# Mutating a helical minibinder against a plant thioesterase domain

The binder covered a mixed surface on a thioesterase domain-containing protein from Poales: two helices, the edge of a strand, and loops bearing a tyrosine and a run of prolines. The binder itself was a 64-residue minibinder that presented two helices to this surface.

Target sequence: MAAGNDDCCSSKRTKPPPPPPPPPAGKDEDEGEGEGTVAADKALHALGFEFTRIDAREVAGRLPVTDTCCQPFGVLNGGVSALVAESTASVGAYMASGYRRVAGVQLSVNHLRPARLGDVVRAQAAPVQLGRSIQVWEVQIWRADPSTEECKDLVSTARVTMLIKNPSTPEEMSTHEASIKKYAKL

Starting binder: SDMDSFSLFVRLIVRPARENIRRLKREGGDPEDIEALRQIIRDFKREERKWNREHGLPDTDDDE

The two are predicted to dock like this:
């Protein structure tokens, strides 16, 4: 149901063009390639989360609030909400970096209103800052009508800081401090 | 219901890689970048197959 009220799950209306693809991130190291992102996504899918949109400027999905997702007494577990926020932001950062490996370095979540057993929540992740090594994403989680999917109440908001892991070169390894100084000026 | 949510995730995440491969071919892009994107697609399809085996789901080898 699109009643013209757009401040719910569709707060990101504009889509800039995707960035050009950078070199793949995970080629140089062999370990953990995709594991952090894929492993978190597998747990999320086991909880019933369904991605509905994935691109470099927006990641969205929905989660039926089932008993497995809840704390006692039928309230959506705040840890599940935190997992949703970090996972959607991680996928977004992965896409925005051109499929480079990413790592979450900070997650802040404010739980504003409960969601309950039988609700559906919708998540929308959008970038706040897209640096070459550091990205910041915001994630909003809304309670939606399970039959119409109209977003009703803001359940949680989050900020997620992602580190983008660049390919290792001898020069880039020795200039790790220079990279940090560059992003500190941003 | 015909498509598991993990298979949908895989479809969504690899679609831009396929689009980028087509763009790079048209623009004469670096063959190394094209092959890296192809490897990414293969990796996600491999993870989808593992997921399907672990959850008793049929293979969905033919995506769109």
């Amino acid at each position: 149901m699109a009643a013209g009220n757009d401040d719910c799950c569709s707060s990101k209306r504009t889509k800039p063009p995707p960035p050009p693809p950078p070199p793949p991130a995970g080629k140089d190291e062999d370990e953990g390639e995709g594991e952090g992102t894929v492993a978190a996504d597998k747990a999320l899918h086991a909880l019933g989360f369904e991605f509905t949109r994935i691109d470099a400027r927006e990641v969205a999905g929905r989660l039926p609030v089932t008993d497995t997702c809840c704390q006692p007494f039928g309230v959506l577990n705040g840890g599940v909400s935190a997992l949703v926020a970090e996972s959607t932001a991680s996928v977004g950062a992965y896409m925005a970096s051109g499929y480079r490996r990413v790592a979450g370095v900070q997650l802040s979540v404010n739980h504003l209103r409960p969601a309950r057993l039988g609700d559906v929540v919708r998540a929308q992740a959008a970038p706040v800052q897209l640096g070459r090594s550091i990205q910041v994403w915001e994630v909003q989680i809304w309670r939606a009508d399970p039959s119409t999917e109209e977003c009703k109440d803001l359940v949680s908001t989050a900020r997620v800081t992602m580190l983008i892991k660049n390919p290792s070169t001898p020069e880039e390894m020795s200039t790790h401090e220079a990279s940090i100084k560059k992003y500190a000026k941003l | 219901s015909d498509m598991d949510s993990f298979s949908l995730f895989v479809r969504l995440i690899v679609r831009p890689a396929r689009e980028n491969i087509r763009r790079l071919k048209r623009e004469g892009g670096d063959p190394e970048d094209i092959e890296a994107l192809r490897q990414i697609i293969r990796d996600f399809k491999r993870e989808e197959r593992k997921w399907n085996r672990e959850h008793g789901l049929p293979d969905t080898d033919d995506d769109e």

Every structure and every verdict on binding here came from computation, not experiment.

In the starting model, the binder's first helix laid F6, F9 and L12 across the target's K42, H45 and F51–I54 strand, while I13, P16 and A17 reached toward target M95 and Y99. On the second helix, L37 and I40 leaned on target Y99, and F44 on target V38 and Y94.

Each variant was built on, and compared with, the best design so far, called the template. Residues below belong to the binder unless assigned to the target.

## L12K and P16K

With L12K and P16K in place, the target was predicted to be engaged worse than by the template. K12 kept leucine's contacts with target F51, T52 and I54, and K16 added a salt bridge to target D55. However, the binder shifted, and I13 lost target Y94 and M95. The new charge pairing apparently did not repay the lost packing.

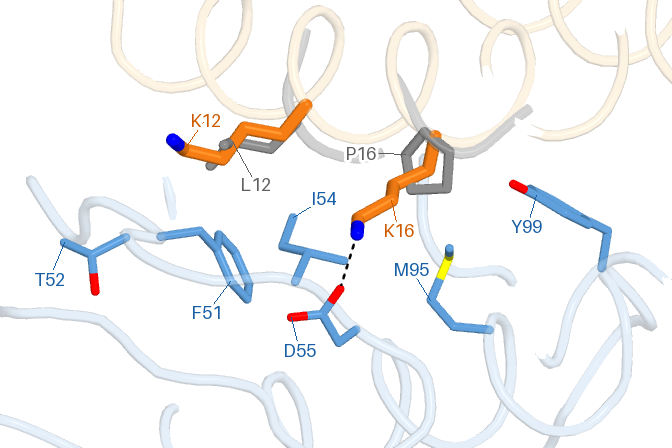
L12K and P16K near target F51, I54, D55 and M95, with the old binder laid onto the new pose (old side chains gray, new ones orange, target residues blue). Only one of the repeated predictions is pictured each time, with dashes for its possible hydrogen bonds; only those that persist from model to model count as bonds in the text.

## L12F and P16G

The binder bearing L12F and P16G was modelled as engaging the target less tightly than the template did. F12 reached target R53 but gave up target F51, and G16, lacking a side chain, only grazed target M95 and Y99. As the pose moved, F6 and F9 both left target H45, suggesting a poorer seat for the whole helix.

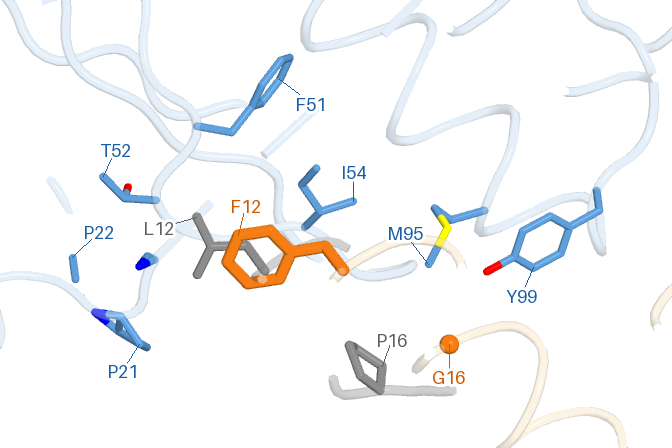
L12F and P16G beside target F51, T52, I54, M95 and Y99.

## F6T and E47W

The F6T and E47W variant was expected to lose a great deal of affinity. It could not be placed reliably on the target. F6 had rested against target K42 and H45, and E47 had formed a salt bridge with that lysine. Losing either the ring or the charge could have been responsible.

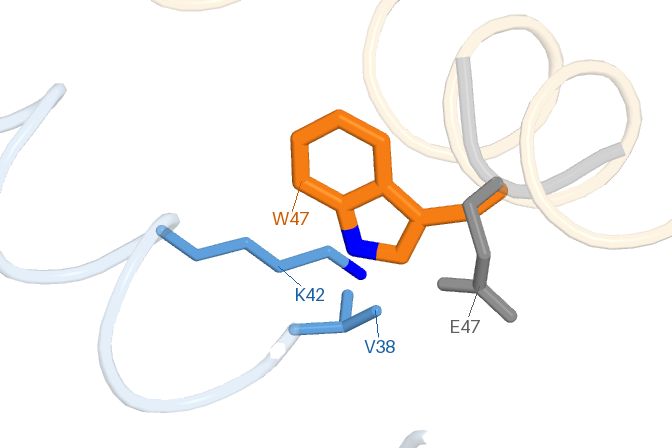
E47W near target V38 and K42, with the variant laid onto the template's pose.

## L12M and A17G

With L12M and A17G in place, the target was predicted to be engaged better than by the template. M12 kept target F51, T52 and I54 and added target R53, while L8 slipped off target E50. Flexible, uncharged methionine may follow this strand better than leucine, lysine or phenylalanine. G17 gave up alanine's packing against target Y99 but retained the backbone hydrogen bond. Neither mutation was tested alone, and both passed into the new template.

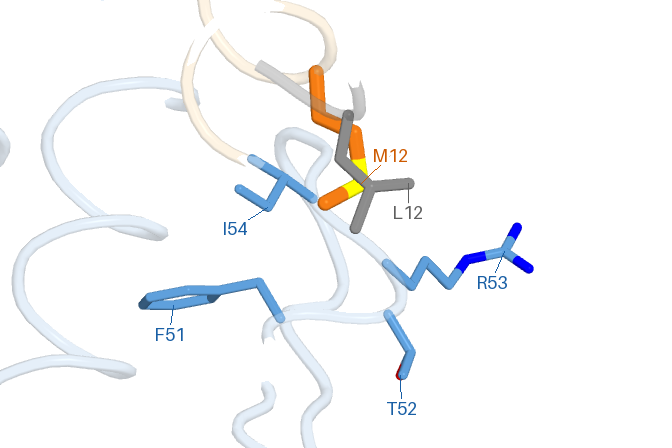
L12M along target F51, T52, R53 and I54.

## G17I and D61P

The binder bearing G17I and D61P was computed to hold the target less tightly than the template did. I17 lay against target Y99, but the backbone hydrogen bonds to that tyrosine from positions 13 and 17 both disappeared. Loop position 61 made no lasting contact either way. The branched side chain probably held the helix too far from the tyrosine.

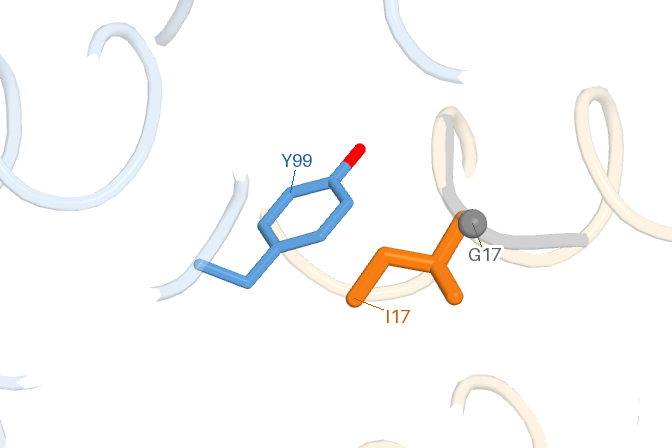
G17I beside target Y99, with the old binder laid onto the new pose.

## F6Y and A36F

The F6Y and A36F variant was predicted to lose much of its affinity, and its placement was uncertain. Tyrosine added a hydroxyl to the ring that had met target K42 and H45, while phenylalanine added bulk at a position with no steady contact. The old contacts did not explain so large a loss.

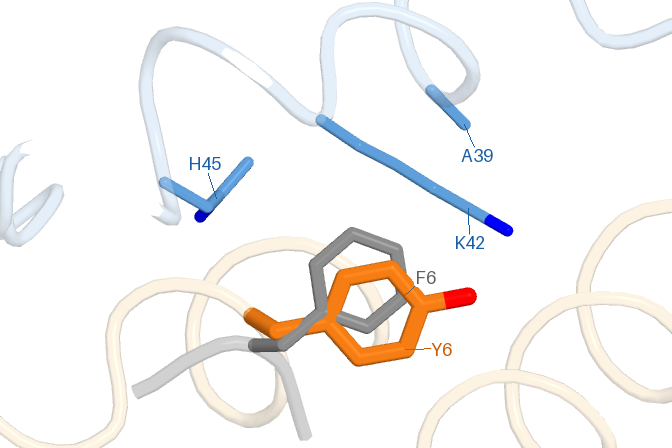
F6Y near target K42 and H45, with the variant laid onto the template's pose.

## F6W and K50E

With F6W and K50E in place, the modelled engagement was far worse than the template's. W6 kept target K42 and H45 and spread onto target V38 and D41. E50 removed a positive charge from near target K42 without forming a contact. Both changes looked favorable locally, so the contacts left the result unexplained, although the larger ring may have displaced the helix.

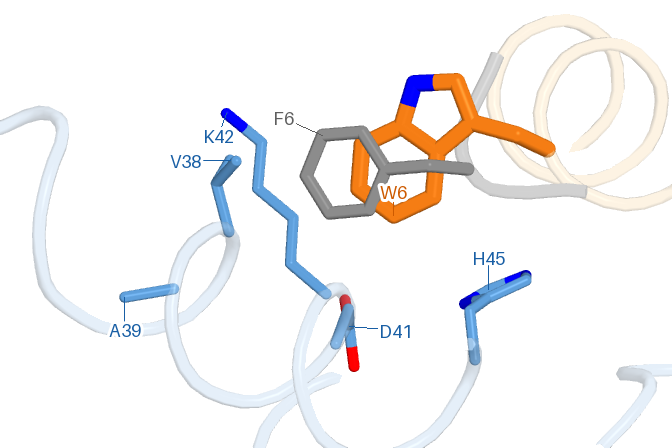
F6W against target V38, D41, K42 and H45.

## F9I and I40N

The binder bearing F9I and I40N was expected to engage the target far less tightly than the template did. No dependable pose emerged. F9 had sat among target H45, F51, I54 and V91, a largely nonpolar site that isoleucine would presumably fill less well. Asparagine also replaced a hydrophobic partner of target Y99.

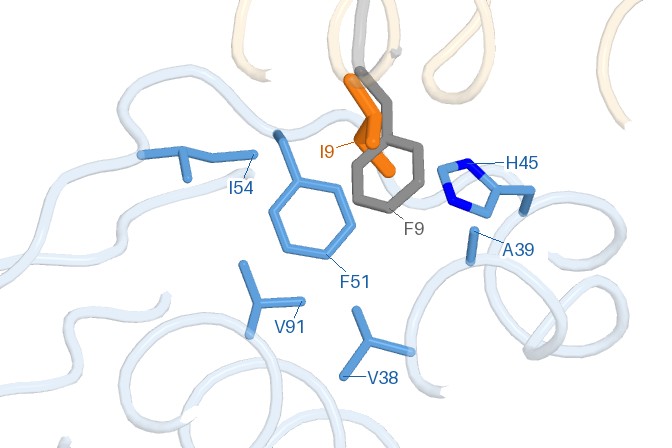
F9I among target H45, F51, I54 and V91, with the variant laid onto the template's pose.

## F9V and P16K

The F9V and P16K variant was computed to lose affinity sharply, and its position on the target was unresolved. Lysine replaced the proline that had touched target M95, and valine left still less side chain at position 9. Because P16K had earlier allowed a pose, suspicion fell more on the missing ring.

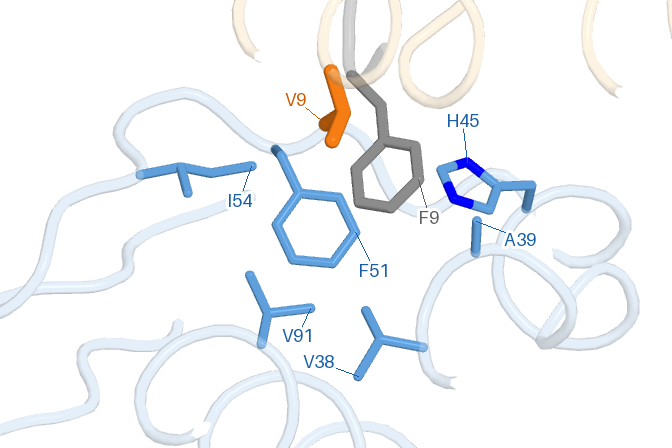
F9V among target H45, F51, I54 and V91, with the variant laid onto the template's pose.

## F6T and L37Y

With F6T and L37Y in place, predicted engagement fell far below the template's, and no trustworthy pose was found. Threonine again removed the ring from target K42 and H45, while tyrosine may have crowded target Y99 where leucine had fitted. Two collapses involving F6T implicated position 6 without isolating it.

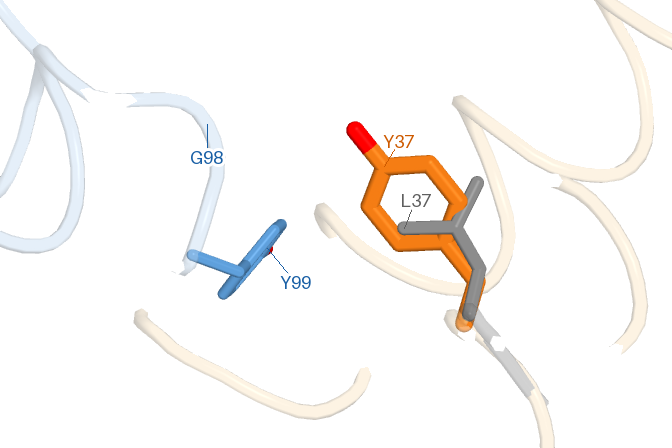
L37Y near target G98 and Y99, with the variant laid onto the template's pose.

## F44H and K50E

The binder bearing F44H and K50E was predicted to engage the target more tightly than the template did. H44 kept a ring against target Y94 and added a hydrogen bond, which histidine's nitrogens can make and phenylalanine cannot. E50 probably relieved repulsion from target K42. In the shifted pose, E47 lost its salt bridge, but D33, A36 and L37 settled onto target P22.

Both mutations were carried into the template, their separate contributions unknown. K50E's presence here also suggested that F6W had caused the earlier loss.

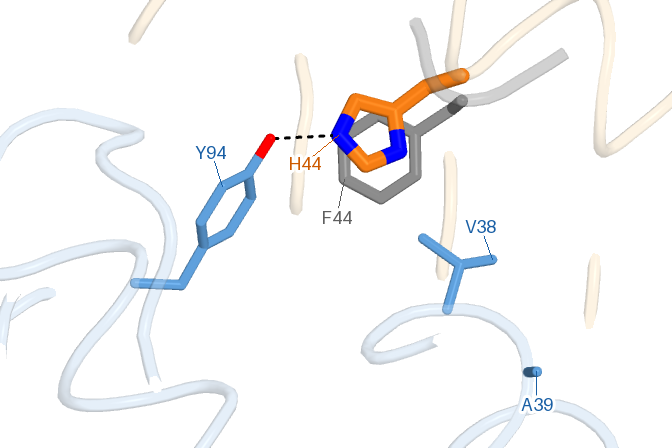
F44H near target V38, A39 and Y94.

## A36F and H44F

The A36F and H44F variant was expected to lose affinity heavily, and it lacked a credible pose. H44F gave up the hydrogen bond to target Y94, but phenylalanine had been tolerated there before. The likelier culprit was A36F, which put a large ring where alanine now lay close against target P22.

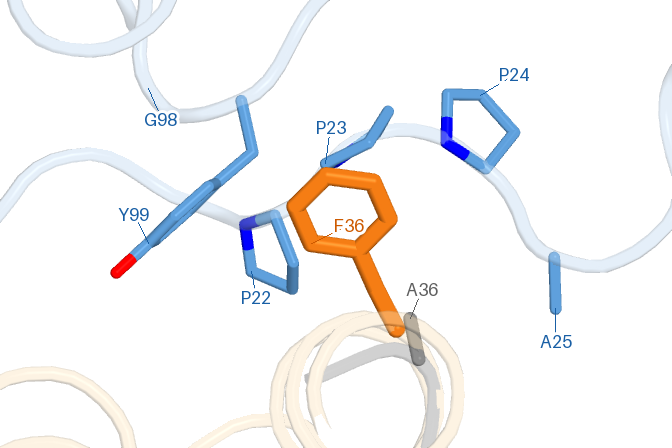
A36F beside target P22 to A25, with the variant laid onto the template's pose.

## F9W and L37V

With F9W and L37V in place, the target was modelled as far more poorly engaged than by the template. The binder's placement was unreliable. Tryptophan may have overfilled the site between target H45, F51, I54 and V91, and valine may have been too short to span target P22 and Y99 as leucine had.

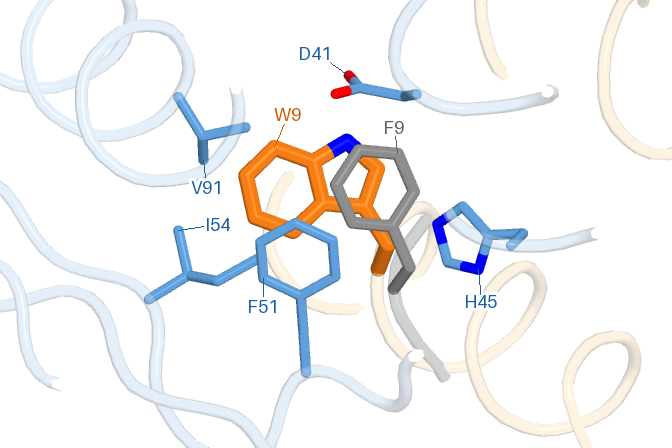
F9W among target H45, F51, I54 and V91, with the variant laid onto the template's pose.

## G17I and R23Y

The binder bearing G17I and R23Y was predicted to grip the target far less tightly than the template did. R23 had only brushed target P19, whereas Y23 met target Y183. As before, I17 touched target Y99 at the expense of both backbone hydrogen bonds, and now D33 and A36 also left target P22. The repeated pattern argued for keeping position 17 small.

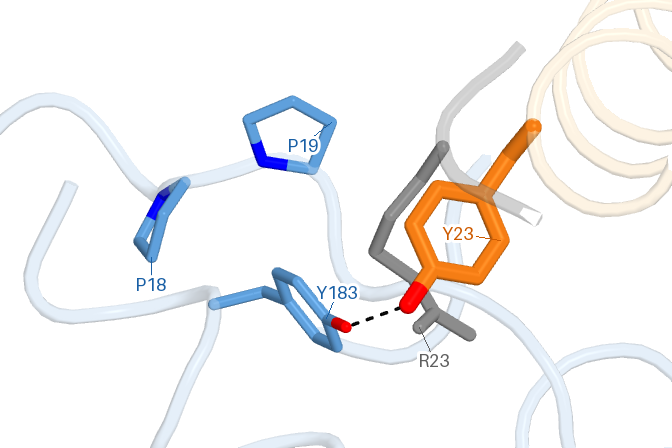
R23Y near target P18, P19 and Y183.

## E19K and L37V

The E19K and L37V variant was computed to lose a large amount of affinity, with no convincing pose. E19 had made no stable target contact, so shortening L37 against target P22 and Y99 was the more direct explanation. The charge reversal could still have disturbed the binder itself.

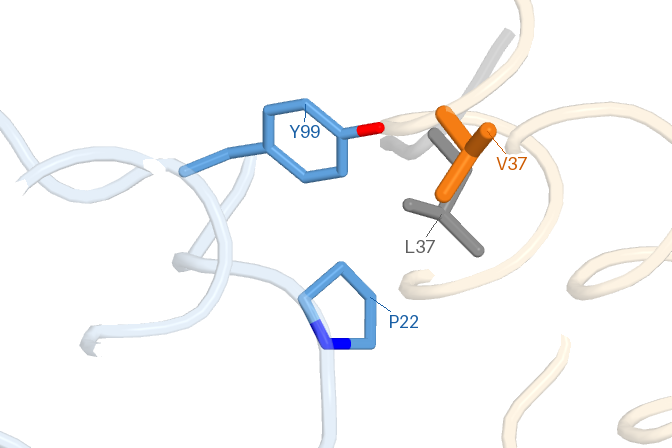
L37V near target P22 and Y99, with the variant laid onto the template's pose.

## D33L and I40L

With D33L and I40L in place, the target was expected to be engaged far worse than by the template. The complex could not be modelled with confidence. D33 had touched target P22, and I40 had bridged target P23 and Y99. Leucine looks compatible with both sites, so the old contacts offered no clear cause.

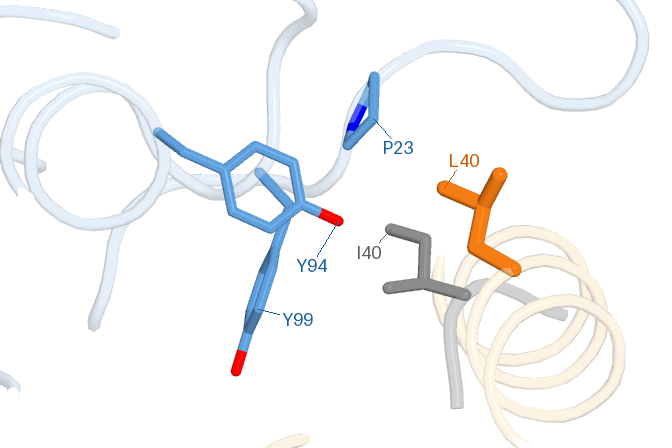
I40L near target P23, Y94 and Y99, with the variant laid onto the template's pose.

## What this target wants from a binder

The best design carried L12M, A17G, F44H and K50E. It was predicted to bind far better than the starting design, with a confidently modelled interface.

Final binder: SDMDSFSLFVRMIVRPGRENIRRLKREGGDPEDIEALRQIIRDHKREEREWNREHGLPDTDDDE

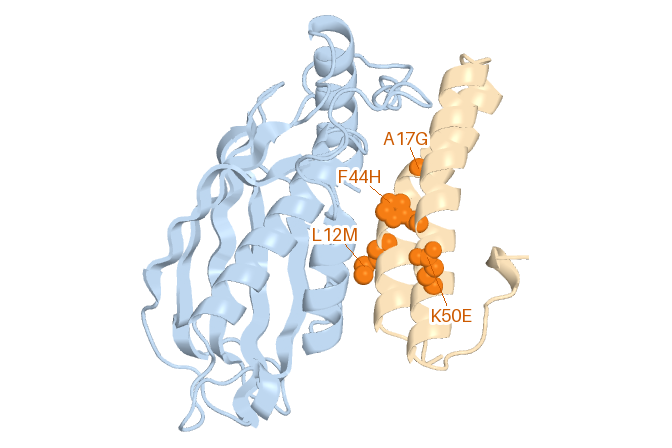
The final complex, with the target pale blue, the binder pale orange and the side chains that differ from the start as orange spheres.

Because mutations came in pairs, preferences at single positions remain inferences. On the first helix, the predictions favored phenylalanine at 6, against target H45, and at 9, among target H45, F51, I54 and V91. They favored flexible, nonpolar methionine at 12 along the target strand, and the retention of I13 and P16 against target M95. A tiny residue at 17 went with intact backbone hydrogen bonds to target Y99.

On the second helix, they favored D33, a small A36, and aliphatic L37 and I40 against target P22, P23 and Y99. Histidine at 44 offered target Y94 both a ring and a hydrogen bond. W51, never varied, covered target K42 and H45.

The predictions argued against resizing the rings at 6 and 9, adding bulk at 17 or 36, shortening 37, and, more tentatively, placing positive charge near target K42.